Redesigning a minibinder against a cytochrome c domain-containing protein from Betaproteobacteria

Target sequence: MSFARTLAATLGASATLACLSTADAASPRCPESRATKKAPDDYLQRKNPVAPEAYKKKVAEEIFFGDGLSIACASCHGAKGDGAGDMASMFDPPPRNFRCKATMADVPDGQVFWVVRFGSPGTSMPPHKHLSDERIWQVVLYLRQLAN

Starting binder sequence: GDKELYEKYVKGLKKEVKKLKKLKKKFEKKVKNEELRAKVVNLAEILILFNKVLAKRYGPGDVKKMKKHYKKLMKLTKDNVKFALKKVKELDN

Here is the predicted structure of the unmutated complex.
């Protein structure tokens, strides 16, 4: 009884520290449960019109990693797209982890498109009003490549 | 101390927001090329947001965490503003 109680207390303290470290260090969250505002229905219903054969990886990477006149997605989302960019701990909630298949499977392409265009209300994800629709759709394909 | 350093960082971030709002308005009014204007206005808006976020993210007890982000954000802001101004001068007909 006392031996088991001591082990449980130690494990409990360690688990608590691990949870705090994960939340505080902007570590990859998967799955992620957060209430994000849904896009309007006309955006939610949109399917990515860019076929896999028309994917322009170089274009998507220039947007994701930055071209000098725009802020790189990777600055916040990380070079791996795991939500652990150099600036990630500055934000609450932290940047979304695109590598999490469990989370991303439930996020329609139209929702991703809308968030890139208009930002995510209640978060620090900014709008990217300067990107054309086609370029946003290319980024959506890139983001889908990151999911497990 | 830490409180004075925190207050210096917040003041610097708020000053940067004011500069960026003026720059955004300048870009909106004076950049003739529509595509270039959209890019540099959006850049200014993003930088405004990031500086506002950092100014509110931490308190005086977190100044060491704030310092790391402050340095990175000031460099990011300065470099991007410098580049945007250069491109407007070179490309805006």

All structures and binding changes here are predicted by computation rather than measured.

Step 1. The model says Leu76Phe strengthens the interface. On the binder's third helix, leucine reaches only target Ile71, while phenylalanine also meets Ser75 and Met87. The larger ring probably fills this mostly hydrophobic patch better. This variant becomes the baseline.

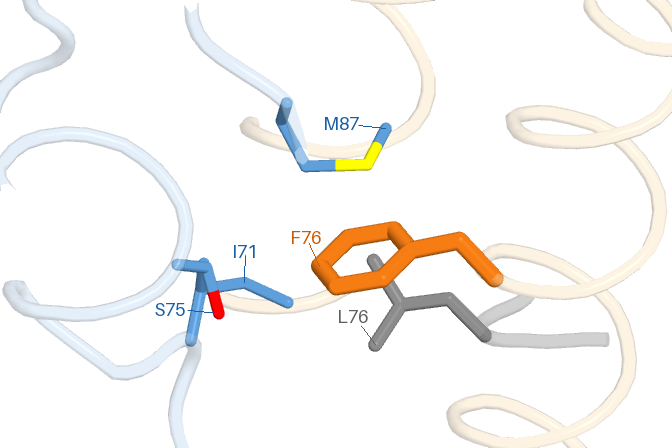
Leu76Phe beside target Ile71, Ser75 and Met87, with the old side chain gray, the new one orange and the target blue. These views use one predicted model apiece and draw its polar contacts as dashes; the text goes by what most predictions agree on, which may be fewer bonds.

Step 2. With Arg57Lys introduced, predicted affinity holds about steady. Both residues, on the binder's second helix, hydrogen-bond to the backbone of target Met90, and lysine also rests against that residue. Either long, positive donor seems to serve. The baseline keeps arginine.

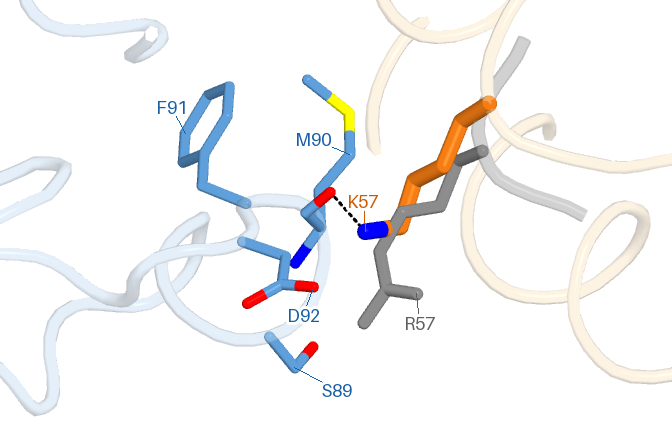
Arg57Lys with target Ser89, Met90, Phe91 and Asp92.

Step 3. In the Ile46Val variant, the modelled interaction is essentially preserved. Valine is a carbon smaller but keeps isoleucine's contacts with target Ile71 and Pro126, so that carbon looks dispensable. The baseline is unchanged.

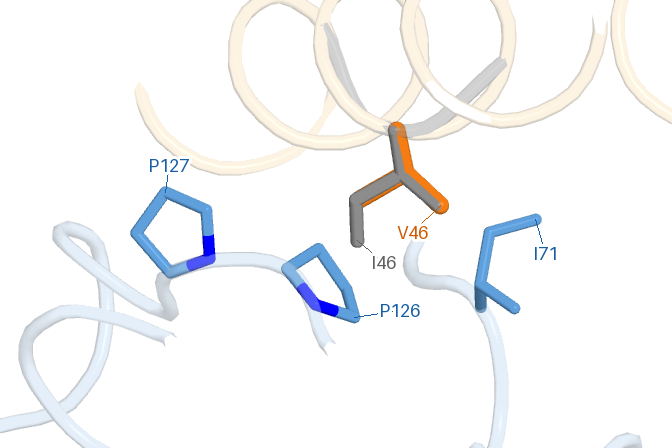
Ile46Val near target Ile71, Pro126 and Pro127, with the old binder overlaid on the new pose.

Step 4. Leu5Lys + Leu43Met + Leu49Ser gives a predicted gain in affinity. Position 5, on the first helix, has no stable target contact. On the second, Met43 keeps target Ile71 but drops Ser70, and Ser49 gives up Ser124 and Pro126. Binder Phe50 now reaches Pro126 and Met90, so repacking may explain the gain, though no single replacement can be credited. All three enter the baseline.

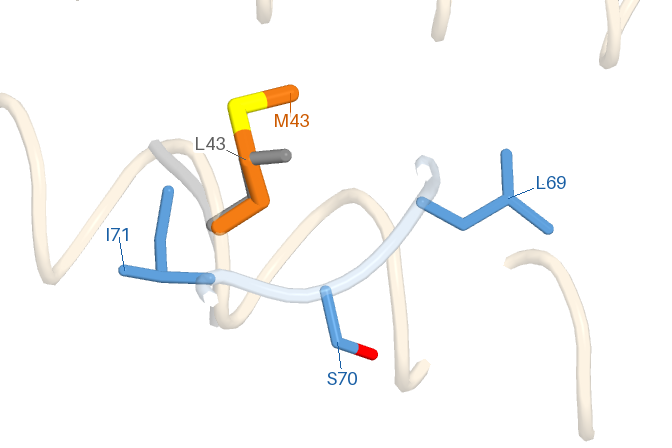
Leu43Met with target Leu69, Ser70 and Ile71.

Step 5. For Leu47Lys + Tyr58Leu + Leu73Val, the computed verdict is much worse binding. Lys47 only grazes target Ile71, which leucine sat against, and Val73 keeps Met90 but loses Met87. Position 58, in a loop, loses a faint contact with Ser89. A charge beside a hydrophobic residue and a shortened side chain are both plausible causes. The baseline stands.

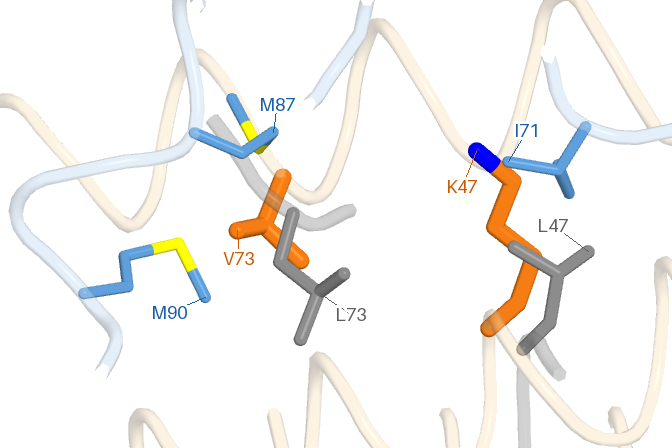
Leu73Val and Leu47Lys with target Ile71, Met87 and Met90.

Step 6. Swapped into the baseline, Phe76Leu is predicted to impair binding. Leucine holds none of the ring's contacts with target Ile71, Ser75 and Met87, and binder Leu73 loses Met90 too. This reversal of step 1 supports the value of a large side chain here, so phenylalanine stays.

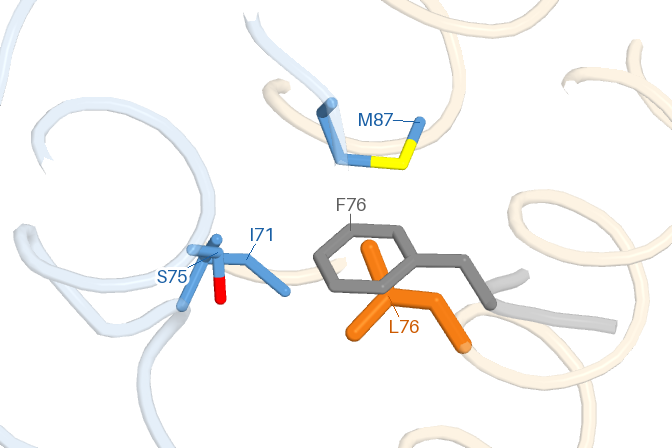
Phe76Leu with target Ile71, Ser75 and Met87.

Step 7. The model says Lys65Glu leaves the interface largely intact. Neither residue makes a lasting target contact from this spot on the third helix, which probably explains why reversing the charge matters little. It is not carried forward.

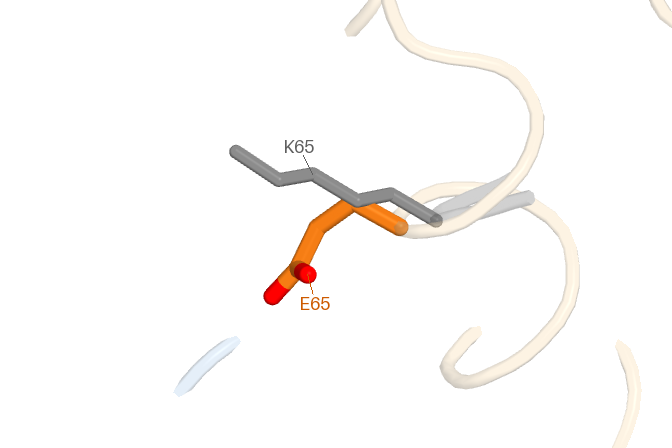
Lys65Glu, with no target residue close enough to draw.

Step 8. With Arg57Asn + Ala84Met + Lys87Tyr introduced, predicted affinity falls sharply. Asn57 loses the hydrogen bond to the target's Met90 backbone, probably for lack of reach. Met84 gives up alanine's slight contact with target Leu69, while Tyr87 keeps that residue and adds a hydrogen bond to the Gly68 backbone. Binder Lys39 also loses its salt bridge with Asp67. The blame cannot be divided, and none is kept.

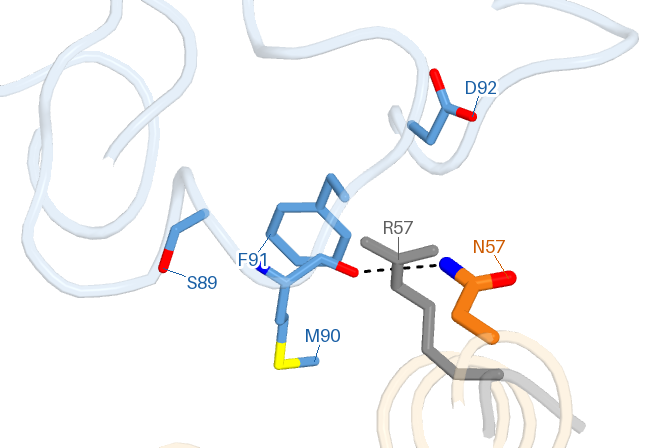
Arg57Asn with target Ser89, Met90, Phe91 and Asp92.

Step 9. In the Phe50Asn + Phe83Ser + Ala84Ile variant, the modelled interaction is greatly weakened. Binder Phe50 lies among target Cys76, Met90, Phe91 and Pro126, and asparagine retains only Phe91. Ser83 loses target Leu69 and just brushes Gly68, although Ile84 settles against Leu69. A small polar group in the ring's hydrophobic site is a likely cost. The baseline stays.

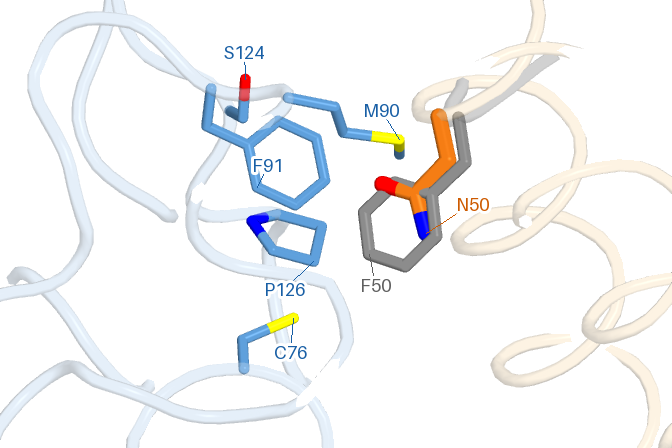
Phe50Asn with target Cys76, Met90, Phe91, Ser124 and Pro126.

Step 10. Phe50Gly + Leu73Val + Phe83Gly produces a large predicted loss in affinity. Gly50 keeps only a trace of contact with target Met90, Val73 again loses Met87, and Gly83 leaves Gly68 and Leu69. Besides removing hydrophobic surface, the glycines may destabilize their helices. All three are discarded.

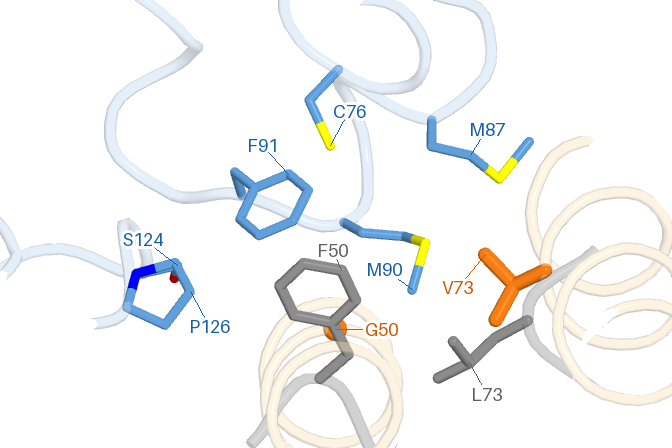
Phe50Gly and Leu73Val with target Cys76, Met87, Met90, Phe91, Ser124 and Pro126.

Step 11. For Tyr6His + His69Asp + Phe83Tyr, the computed verdict is roughly steady binding. Position 6 stays off the interface. Binder Asp69 keeps histidine's contacts with target Ser89 and Met90 and adds a hydrogen bond to Ser89, while Tyr83 covers Gly68 and Leu69 as phenylalanine does. The preserved contacts fit the result, and the baseline is unchanged.

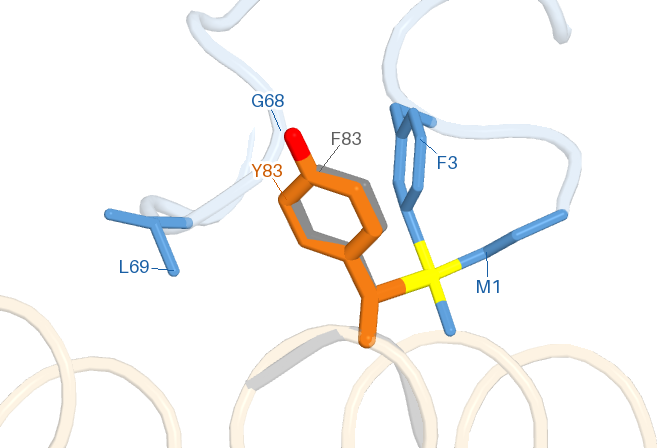
Phe83Tyr near target Met1, Phe3, Gly68 and Leu69, with the old binder overlaid on the new pose.

Step 12. Swapped into the baseline, Ala38Phe + Ile46Leu + Asn80Asp is predicted to impair binding severely. Phe38 makes less contact with target His130 than alanine does, and Leu46 still meets Ile71 and Pro126. Asp80 trades packing against Ile71 for contacts with Leu69 and Ser70, including hydrogen bonds to Ser70 and the Ile71 backbone. Binder Asn42 loses its hold on Pro127 and His128. Crowding at 38 or burying charge at 80 could outweigh the new bonds. The set is dropped.

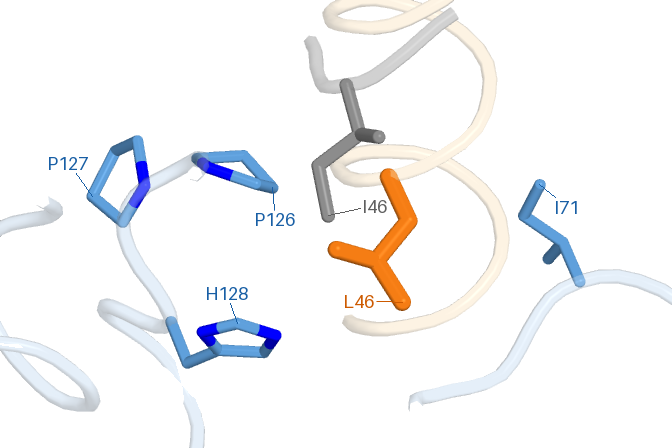
Ile46Leu with target Ile71, Pro126, Pro127 and His128.

Step 13. The model says Ile46Leu + Arg57Lys + Lys72His weakens the interface greatly. His72 loses lysine's hydrogen bond to the target's Asp86 backbone and its contact with Met87. Lys57 touches Met90 without the backbone bond it made when tried alone. Leu46 keeps its partners, but binder Phe50 loses Pro126. Since valine is tolerated and leucine appears in two losing sets, position 46 may prefer branching near the backbone, though leucine is never tested alone. The baseline stands.

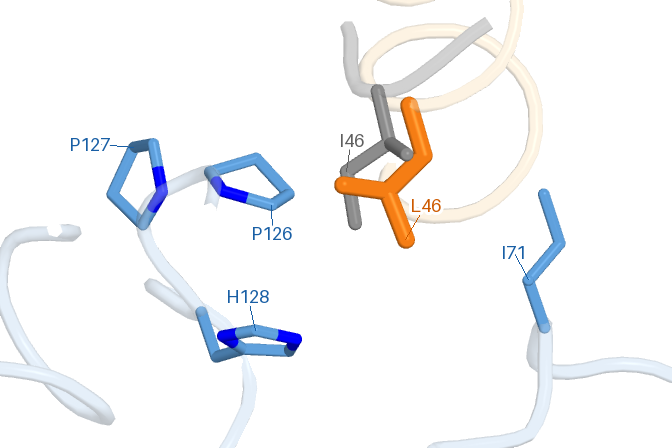
Ile46Leu with target Ile71, Pro126, Pro127 and His128.

Step 14. With Lys15Ile + His69Leu + Phe83Glu introduced, predicted affinity rises. Position 15 stays away from the target. Binder Leu69 drops Ser89 but keeps Met90, a suitably hydrophobic partner. Glu83 keeps Gly68 and releases target Leu69, which binder Val40 picks up. Binder Ala84 gains a backbone-to-backbone hydrogen bond with Gly68, and Arg57 reaches Phe91. These shifts may explain the gain, and all three replacements join the baseline. A ring at 83 appears optional, pointing more toward position 50 in steps 9 and 10.

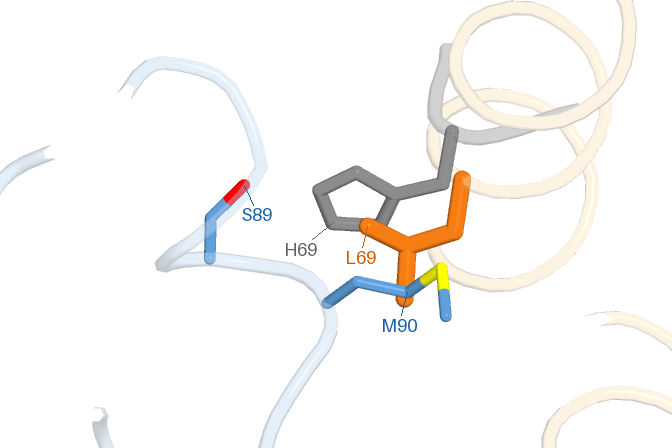
His69Leu with target Ser89 and Met90.

Step 15. In the Val40Thr + Arg57Leu + Phe76Ala variant, the modelled interaction is much weaker. Thr40 only skims target Leu69. Leu57 touches Met90, but its side chain cannot hydrogen-bond, and it loses Phe91 and Asp92. Ala76 gives up Ile71, Ser75 and Met87, which probably contributes, given step 6. None is kept.

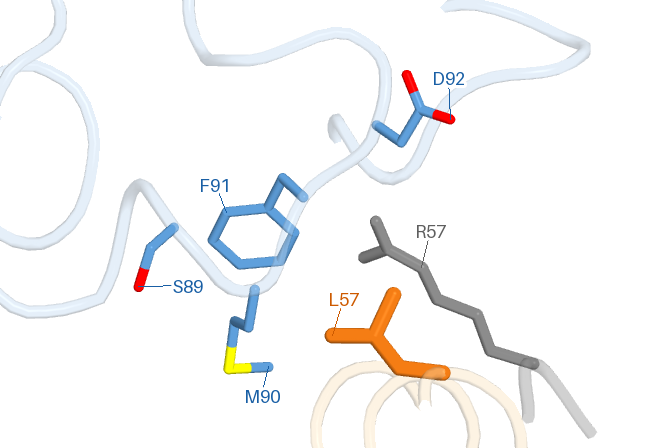
Arg57Leu with target Ser89, Met90, Phe91 and Asp92.

The best design comes from step 14 and carries Leu5Lys + Lys15Ile + Leu43Met + Leu49Ser + His69Leu + Leu76Phe + Phe83Glu. It is predicted to bind far better than the start, with a confidently modelled interface.

Final binder sequence: GDKEKYEKYVKGLKIEVKKLKKLKKKFEKKVKNEELRAKVVNMAEILISFNKVLAKRYGPGDVKKMKKLYKKLMKFTKDNVKEALKKVKELDN

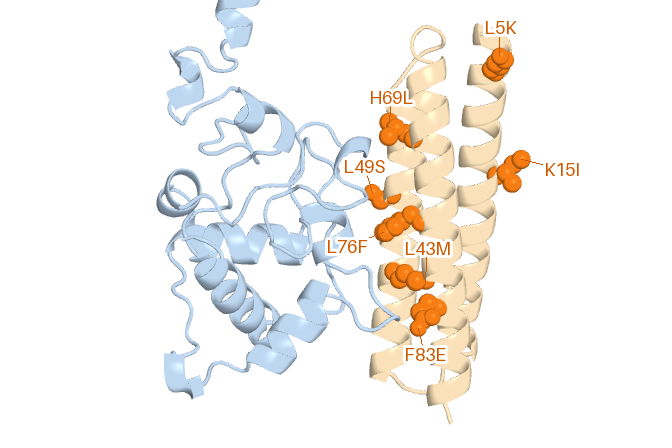
The final complex, with the target pale blue, the binder pale orange and side chains that differ from the start shown as orange spheres.

The predictions favor a hydrophobic face on the binder's second and third helices, covering target Ile71, Met87, Met90, Phe91 and Pro126. Phenylalanine at binder position 76 has the clearest support, from single replacements in both directions. Combined replacements suggest keeping phenylalanine at 50 and leucine at 47 and 73, while 46 accepts isoleucine or valine.

Around that core, the predictions favor long hydrogen-bond donors: arginine at binder position 57 (or lysine, as a lone change) for the target's Met90 backbone, and lysine at 72 for its Asp86 backbone. The final model also pairs binder Glu35, Lys39 and Glu45 with target Arg135, Asp67 and Lys129, and binder Asn42 with Pro127 and His130, though these positions are never varied.

Binder positions 49, 65, 69 and 83 look more permissive. The predictions argue against shrinking 76 and, less directly, against shrinking 50 or 73, putting charge at 47 or 80, adding bulk at 38, using leucine at 46, or shortening the donors at 57 and 72.